# An antibody Fv against a DUF3263 domain-containing protein

The target is a DUF3263 domain-containing protein from Microbacteriaceae: MHVAQPSAKAAHDDLTELEAALLEFEELHPAHSLAKADALRDRFGMSPARYYQTLGILIESSAALRAHPLLVGRLRRTRDERRLRRRGDGSRATQ

The starting antibody Fv: VH: DVQLVESGGGLVQPGGSRKLSCAASGFTFSSYEMHWVRQAPEKGLEWVAYISKDGSEKYYADTVKGRFTISRDNPKNTLFLQMTSLRSEDTAMYYCARETDIGLGLTGIFDVWGAGTTVTVSS VL: DIQLTQSPASLAVSLGQRVTISCRASESLTLGSLSSLQWYQQKPGQPPKLLIYAASILQSGVPARFSGSGSGTDFSLNIHPVEEDDIAMYFCQQSQKYPLTFGGGTKLEIK

Here is the predicted structure of the unmutated complex.
């Protein structure tokens, strides 16, 4: 993974209009709530399930990282902490 | 028509062995992490084992660790649970379950289950 | 391990009533803005069926009369209005860390 300083041209060229709008929406509405779910439905025709799945794919994108480095960085760190907690007692069996 | 079908259950003596199979259809099996979950009448639901998409990572409940081995054959769309040193407390309905990932590291959500296969360990 | 305590163990209600089933976790299931708590329905002779994930997000195809709420250690499944098709066992399940664990279940009956 490489991190570059975001630029307006790189963000617009590499992200679809929907993708950019979803990242901006997450910047403004980080906490999940009934109001967020309603706004997702009203503004994007999107269920929370579709939204979070889409966001999870999107944060893997270098274009998203360039456009929203602090947001994407935070979301990746939370994702990684969830994955680490799932390791349980540390007794990972390797096949 | 996403489907999981378990087989290989039956009656077995304590100390015995049994290999369960789970045949997957209607979806890209190799794209999903898979689990075994069991249900005994008096214990409810108990998670048993996890396997990653490519089979490289495996986790087990302490109650079965060292006795059970989860594996998968992705070309054949089949999940397995090799059980050894069976005990009466292993008597249960065994389900295979498909994990879904809703994104952002939120996993461990079982969106598809098989109908189950019963293992009975006579005491 | 994270223990999940469901209450009540069983209940019987009239059609059209509201049911609330509680699930309490021995440690927090919330990380960031989302909780790793699922609800399943299990009818006799059938495997569990996913109803709700991430505490409050409804699985596709599940009727809107099911809803979930809560955060941290305290969670609820709500059914309103209760219909005859809802006779089942209900289980909560956490995916915050391994081993993944389930609540003891709640049996719902119609009077």
């Amino acid at each position: 993974m490489h991190v570059a300083q975001p630029s307006a041209k790189a963000a617009h060229d590499d992200l679809t209009e929907l993708e950019a709008a979803l990242l901006e929406f997450e910047e403004l509405h980080p906490a999940h709530s009934l109001a967020k779910a309603d706004a997702l439905r009203d503004r994007f025709g999107m269920s929370p399930a579709r939204y979070y799945q889409t966001l999870g794919i999107l944060i893997e994108s270098s274009a998203a990282l360039r456009a929203h480095p602090l947001l994407v960085g935070r979301l990746r760190r939370t994702r990684d902490e969830r994955r680490l907690r799932r390791r349980g007692d540390g007794s990972r069996a390797t096949q | 028509d996403v489907q999981l079908v378990e087989s290989g259950g039956g009656l077995v003596q304590p100390g015995g062995s049994r290999k369960l199979s789970c045949a997957a259809s209607g979806f890209t099996f190799s794209s999903y992490e898979m689990h075994w979950v069991r249900q005994a009448p008096e214990k409810g639901l108990e998670w048993v084992a996890y396997i990653s998409k490519d089979g490289s990572e495996k986790y087990y409940a302490d109650t079965v660790k060292g006795r059970f081995t989860i594996s998968r054959d992705n070309p054949k769309n089949t999940l397995f649970l090799q059980m050894t040193s069976l005990r009466s407390e292993d008597t249960a309905m065994y389900y295979c379950a498909r994990e879904t990932d809703i994104g952002l590291g939120l996993t461990g959500i079982f969106d598809v289950w098989g109908a189950g296969t019963t293992v009975t360990v006579s005491s | 391990d994270i223990q999940l305590t469901q209450s009540p163990a069983s209940l019987a209600v009239s059609l059209g009533q509201r049911v609330t089933i509680s699930c309490r976790a021995s440690e927090s299931l919330t990380l960031g803005s989302l909780s790793s708590l699922q609800w399943y329905q299990q009818k006799p002779g059938q495997p569990p069926k996913l109803l709700i994930y991430a505490a409050s997000i409804l699985q596709s195809g599940v009727p809107a009369r099911f809803s979930g709420s809560g955060s941290g250690t305290d969670f609820s499944l709500n059914i309103h209005p209760v219909e005859e098709d809802d006779i089942a066992m209900y289980f909560c399940q956490q995916s915050q860390k391994y081993p993944l664990t389930f609540g003891g279940g709640t049996k719902l009956e119609i009077k």

The site spans two helical stretches of the target. One, from P48 to I59, offers a largely nonpolar surface around Y52. The other, from L75 to R87, is rich in arginine, and a loop at P30 to H32 borders the site. In the starting model, heavy-chain CDR-H3 reaches both helices, light-chain L31 lies along E81, R82 and R85, and light-chain CDR-L3 meets R85 and R86.

All structures and binding effects here are computed estimates that await experimental testing. Residues are numbered sequentially along each chain, and those without a chain label belong to the target. Each variant is made from the running best and compared with it.

## CDR-H3 and the helix around Y52

The first variant pairs heavy-chain G103->L with light-chain L34->H. The glycine only grazes Y52, Q53 and G56, while the leucine packs against H32 and Y52. Predicted affinity decreases sharply, and the starting design stays. No reliable pose emerges. A leucine may crowd the helix, or histidine may be too polar a replacement, but the effects cannot be separated.

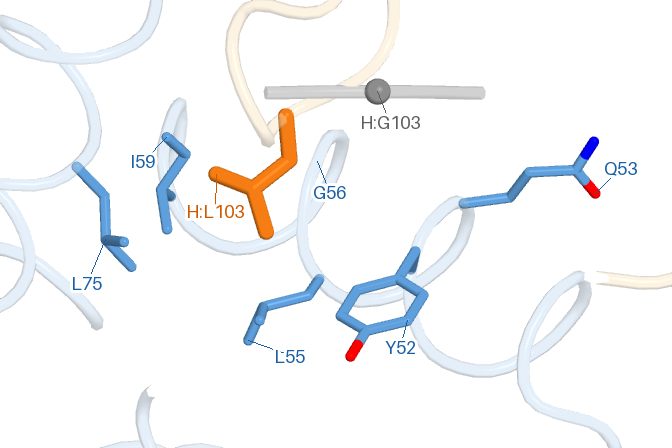
Heavy-chain G103->L near Y52, Q53 and G56, with the old side chain gray, the new one orange and target residues blue. Each close-up shows one of several predicted models, with close polar atoms joined by dashes; only those that persist from model to model count as bonds in the text.

Heavy-chain I102->L changes a residue whose contact is a main-chain hydrogen bond with the backbone of Q53. The substitution is predicted to strengthen binding and becomes the running best. Leucine keeps that bond and adds packing against Y52, probably because branching one carbon farther from the backbone suits the approach to the ring. Elsewhere, light-chain Y98 gains a hydrogen bond to R86, while heavy-chain L104 gives up Y52 and light-chain L34 gives up H32.

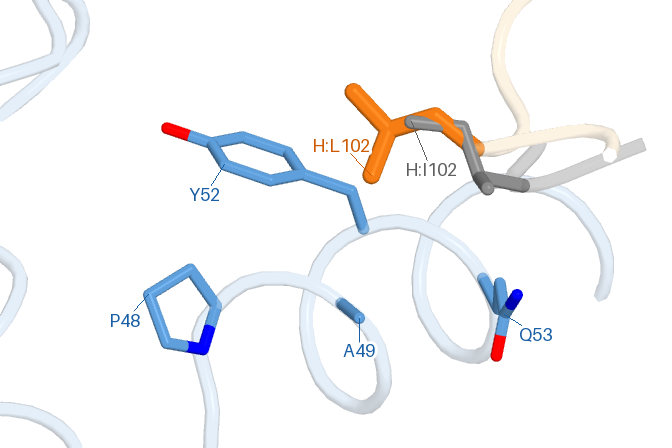
Heavy-chain I102->L beside P48, A49, Y52 and Q53.

The reversal, heavy-chain L102->I, comes with light-chain I57->V. Here the leucine holds Y52 and Q53, and the light-chain isoleucine rests on H32, P48 and Y52. Predicted affinity decreases, so neither is kept. The restored isoleucine scarcely reaches Y52 or Q53, and valine exchanges H32 for A49. The looser fit at heavy-chain 102 is a plausible cause, though valine may contribute.

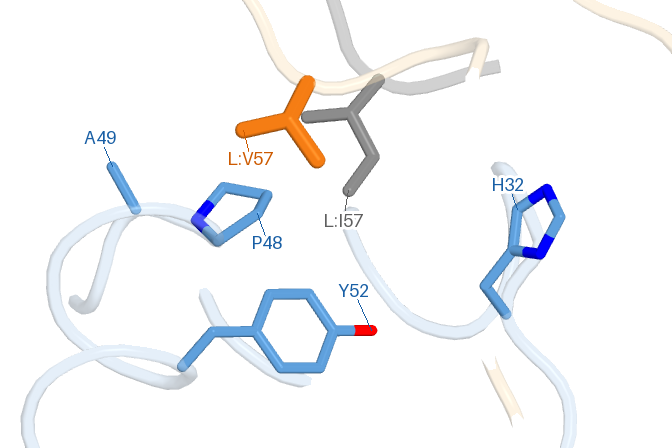
Light-chain I57->V with H32, P48, A49 and Y52.

## The arginine-rich helix and the target's tail

In CDR-L1, light-chain G32->S adds a side chain where glycine makes only glancing contact with T78 and R82. This is predicted to strengthen binding, and the serine is carried forward. It hydrogen-bonds to T78, as suits a small hydroxyl facing a threonine. Light-chain S33 and L34 also gain contacts on the A31–H32 loop, suggesting that CDR-L1 seats better as a whole, although heavy-chain L104 loses I59 and light-chain I57 loses Y52.

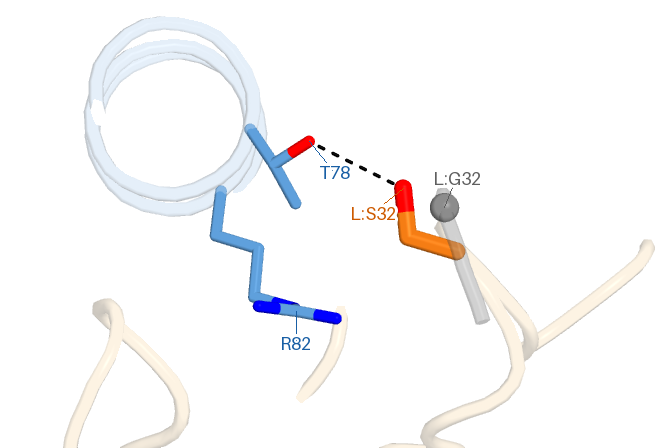
Light-chain G32->S next to T78 and R82.

Heavy-chain Y59->F removes the hydroxyl from a CDR-H2 tyrosine that now packs on R92 in the target's tail. Predicted affinity decreases steeply, and tyrosine stays. The Fv adopts a different pose, with the phenylalanine against S62, L65 and R66. The tyrosine had no evident hydrogen bond to lose, so its contacts do not explain the shift.

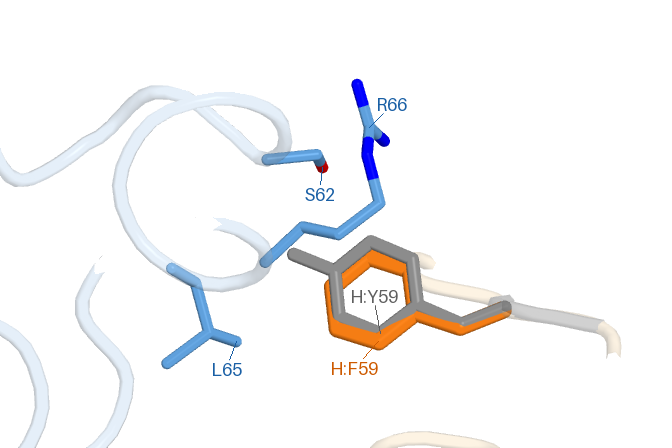
Heavy-chain Y59->F near S62, L65 and R66, with the old binder laid onto the new pose.

Heavy-chain G108->W puts a large ring where glycine just brushes R86. Predicted affinity is essentially unchanged, and the running best stands. Tryptophan packs on R86, and the backbone of heavy-chain G105 gains a hydrogen bond to it. However, R86 loses its salt bridge with heavy-chain E99 and its backbone bond with light-chain Q96, so the gains and losses may cancel.

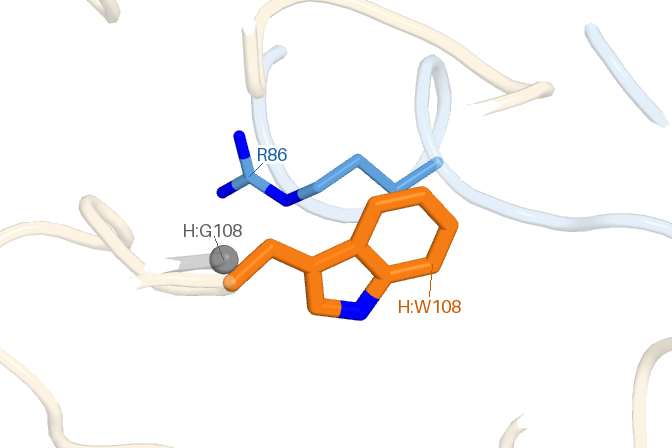
Heavy-chain G108->W beside R86.

Light-chain L31->N replaces a leucine that lies across T78, E81 and R85 and hydrogen-bonds to R82 through its backbone. The change is predicted to weaken binding greatly and is dropped. Asparagine keeps the backbone bond, packs on R82 and hydrogen-bonds to R85, but the leucine's packing is gone. Even charged side chains have hydrocarbon stems, and covering these with a nonpolar group seems worth more here than a new polar contact.

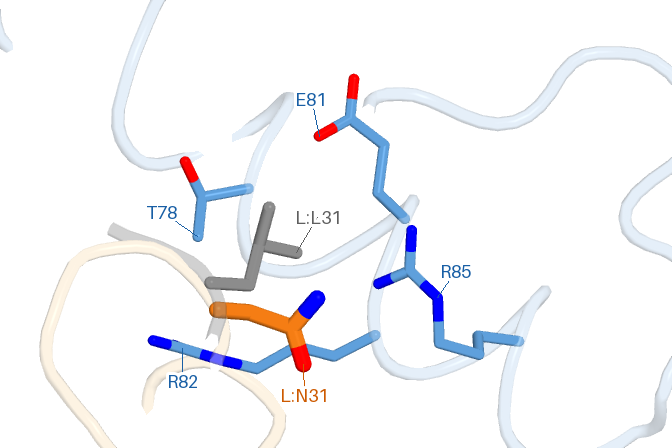
Light-chain L31->N among T78, E81, R82 and R85.

Next door, light-chain S32->M exchanges the serine bonded to T78 for a long, nonpolar residue. A large decrease in predicted affinity follows, and serine remains. The complex cannot be modelled with confidence. Methionine lacks the hydroxyl and may be too big for a spot that accommodates glycine and serine.

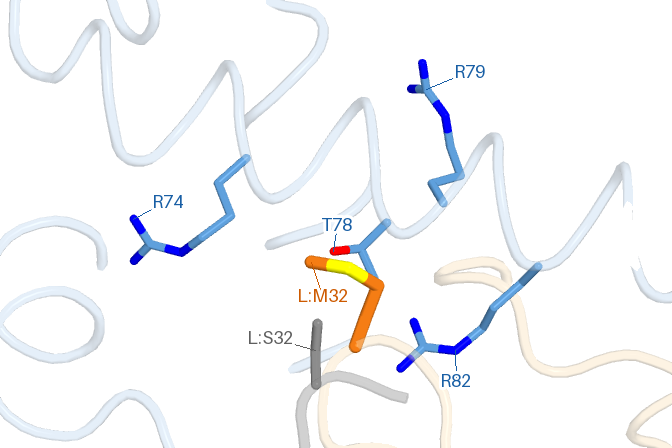
Light-chain S32->M near T78, R79 and R82, with the variant laid onto the earlier design's pose.

## Y52, R86 and the light-chain loops

Heavy-chain L102->I now appears alone, at a point where the leucine packs on A49 and Y52 and keeps its backbone bond to Q53. It is predicted to weaken binding substantially, so leucine is retained. Isoleucine again makes only marginal contact with Y52 and Q53, and light-chain Y98 loses a hydrogen bond to R86. Since the two residues are isomers, the preference most likely reflects shape.

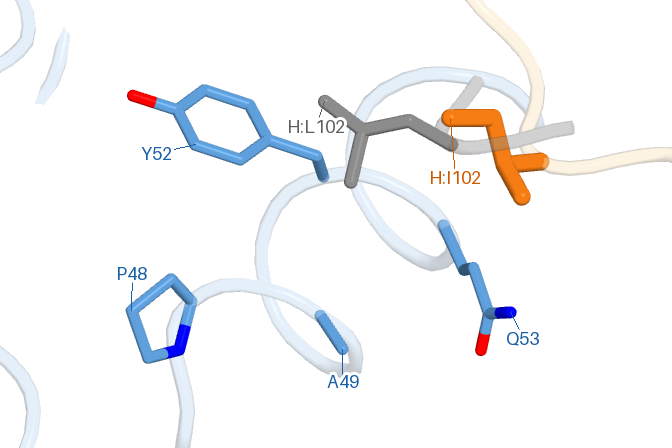
Heavy-chain L102->I with P48, A49, Y52 and Q53.

In CDR-L3, light-chain Y98->W enlarges a residue that packs on R86 and hydrogen-bonds to it, including backbone to backbone. Predicted affinity decreases markedly, and the variant is set aside. It yields no dependable pose. Tryptophan may be too bulky here, and it has no side-chain oxygen to accept a hydrogen bond from arginine.

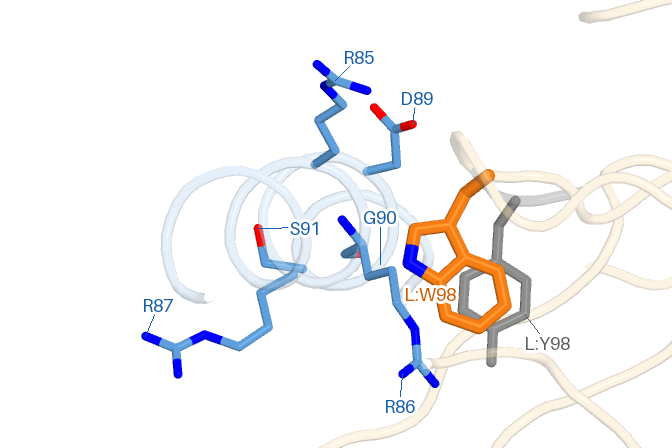
Light-chain Y98->W near R85, R86 and R87.

Light-chain L31->Q is combined with light-chain S56->Y. The leucine covers T78, E81 and R85, whereas the CDR-L2 serine hardly meets H32. Together they are predicted to weaken binding by a wide margin, and neither is adopted. Glutamine keeps T78 and the backbone bond to R82 and hydrogen-bonds to E81, but no longer packs on E81 or R85. Tyrosine packs on H32. The lost packing echoes the asparagine variant, although the tyrosine's share is unknown.

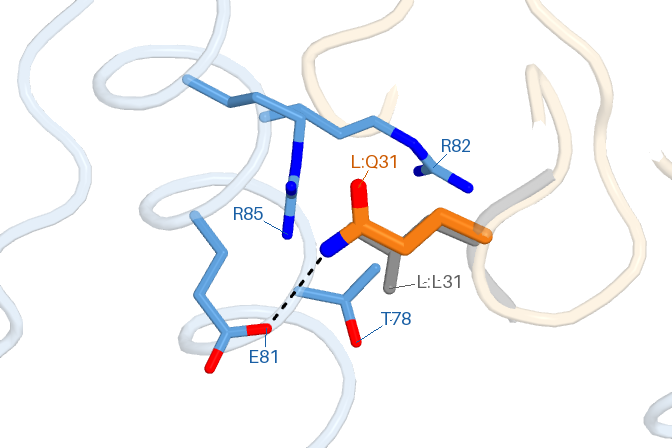
Light-chain L31->Q facing T78, E81, R82 and R85.

Another pair joins light-chain I57->L, at a residue packed on P48, with light-chain Y98->E, at the tyrosine that holds R86. Predicted affinity increases, and both enter the running best. Leucine still packs on P48. Glutamate keeps the backbone bond to R86, packs on R86 and R87, and forms salt bridges with both. Heavy-chain Y50 also engages R87 and light-chain Y53 reaches A49, while heavy-chain E57 loses its salt bridge to R87. An acid between arginines is an appealing explanation, but neither substitution is tested alone.

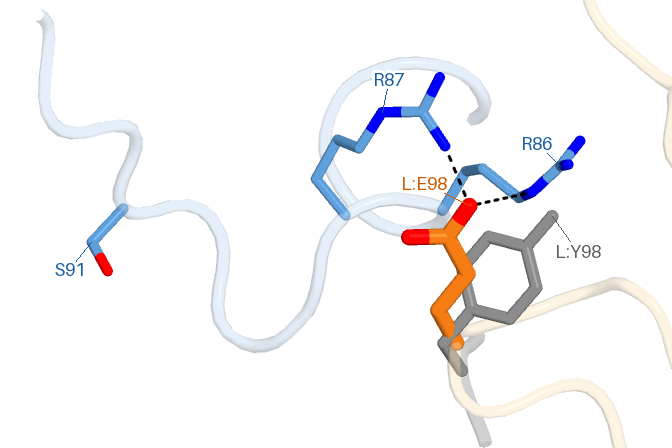
Light-chain Y98->E with R86, R87 and S91.

## Around R82 and R87

Heavy-chain L106->S alters a CDR-H3 leucine that now makes only slight contact with R82. The substitution is predicted to weaken binding severely and is not kept. With no trustworthy pose, the cause is unclear, and so slight a contact does not account for it. The leucine may support the shape of CDR-H3 or its packing within the Fv.

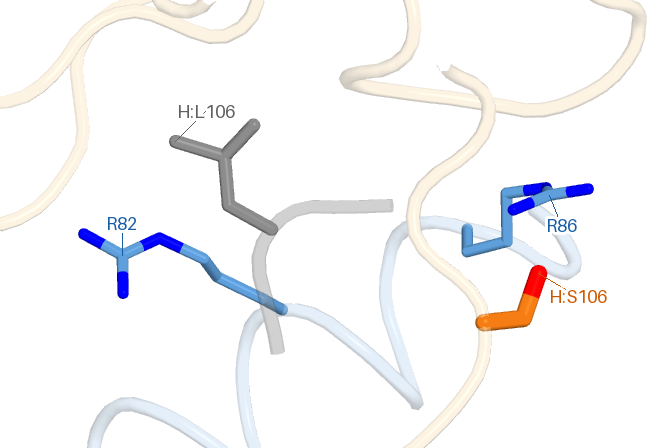
Heavy-chain L106->S near R82 and R86, with the variant laid onto the earlier design's pose.

Heavy-chain L106->G removes that same side chain, alongside light-chain E98->Q, which neutralizes the glutamate paired with R86 and R87. Predicted affinity decreases sharply, leaving the running best in place. Again the pose is uncertain. Glutamine cannot form salt bridges, but shrinking heavy-chain L106 is already costly on its own, so this variant does not establish what the charge is worth.

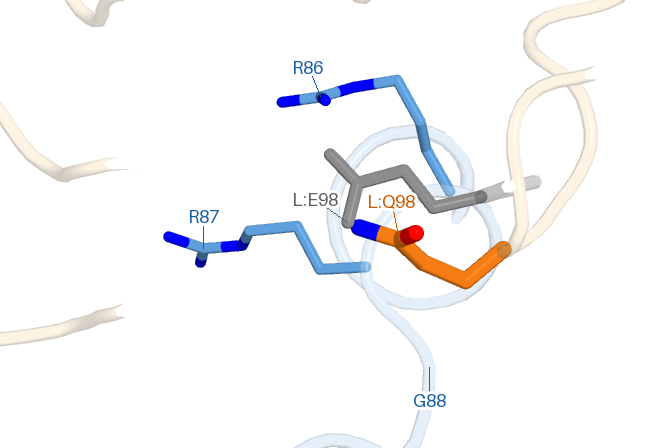
Light-chain E98->Q near R86, R87 and G88.

Light-chain L31->Y and light-chain E98->Y place tyrosines at the leucine covering T78, E81 and R85 and at the glutamate bridging R86 and R87. The pair is predicted to weaken binding considerably and is discarded. Light-chain Y31 keeps the leucine's contacts and adds packing on R82. Light-chain Y98 holds R86 but forms no salt bridges, and both it and heavy-chain Y50 lose R87. That release may explain the decline, though a ring at light-chain 31 could also fit poorly.

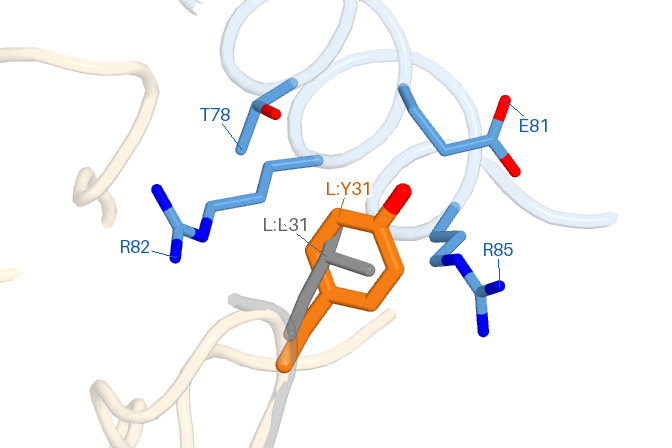
Light-chain L31->Y against T78, E81, R82 and R85.

In CDR-H2, heavy-chain E57->P replaces a glutamate that by now only skims R87. Predicted affinity holds about level, and glutamate stays. Proline makes no consistent contact with the target, which suggests that this position contributes little in the current pose.

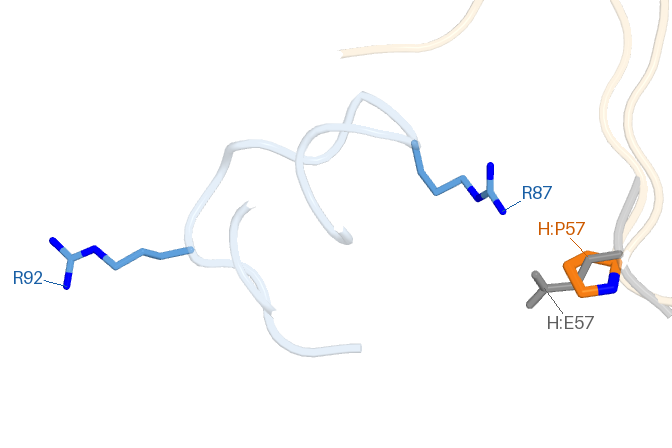
Heavy-chain E57->P near R87 and R92.

Heavy-chain Y59->I is paired with light-chain K97->E, where the tyrosine packs on R87 and the lysine on G88. There is little change in predicted affinity, and the running best is retained. Isoleucine still packs on R87, and the new glutamate packs on R86 without a salt bridge. Heavy-chain E57 regains its bridge to R87, while light-chain Q96 picks up R85 as light-chain L31 loses it. In this context the tyrosine seems replaceable, and extra negative charge brings no evident net gain.

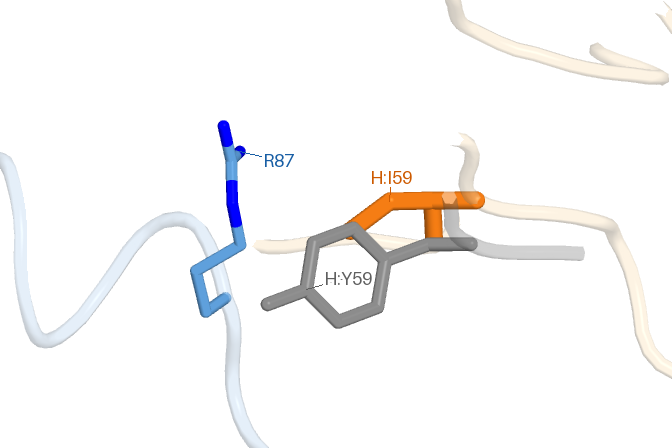
Heavy-chain Y59->I beside R87.

## What the target asks of a binder

The best design overall carries heavy-chain I102->L and light-chain G32->S, I57->L and Y98->E. Its predicted affinity is far higher than that of the starting Fv, and its interface is modelled with confidence.

Its sequence is: VH: DVQLVESGGGLVQPGGSRKLSCAASGFTFSSYEMHWVRQAPEKGLEWVAYISKDGSEKYYADTVKGRFTISRDNPKNTLFLQMTSLRSEDTAMYYCARETDLGLGLTGIFDVWGAGTTVTVSS VL: DIQLTQSPASLAVSLGQRVTISCRASESLTLSSLSSLQWYQQKPGQPPKLLIYAASLLQSGVPARFSGSGSGTDFSLNIHPVEEDDIAMYFCQQSQKEPLTFGGGTKLEIK

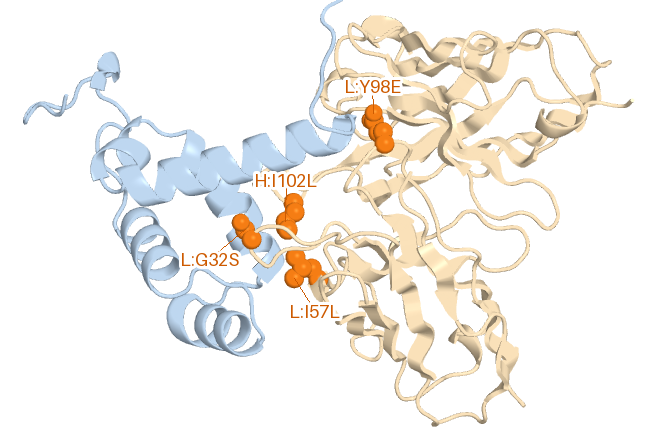
The final complex, with the target pale blue, the binder pale orange and side chains that differ from the start as orange spheres.

On the helix around Y52, the predictions favor aliphatic side chains of the right shape. Heavy-chain L102 covers A49 and Y52 while bonding to the Q53 backbone, and heavy-chain L104 lies on L55, G56 and I59. Light-chain L34 and L57 extend this packing to H32 and P48.

On the arginine-rich helix, they favor leucine at light-chain 31 over the stems of E81 and R85, and a small hydroxyl at light-chain 32 for T78. At the helix's end, the favored design meets R86 and R87 with glutamate at light-chain 98, a choice selected together with light-chain L57. Heavy-chain E99 and T107 help hold R86, and heavy-chain Y50 and Y59 help hold R87.

The predictions argue against isoleucine at heavy-chain 102, a polar amide at light-chain 31, methionine at light-chain 32 and tryptophan at light-chain 98. They also disfavor shrinking heavy-chain L106, despite its meager contact, and phenylalanine at heavy-chain 59 in the one context tried. Added bulk or hydrogen bonds appear to help only when they do not cost too much of the existing packing and charge pairing.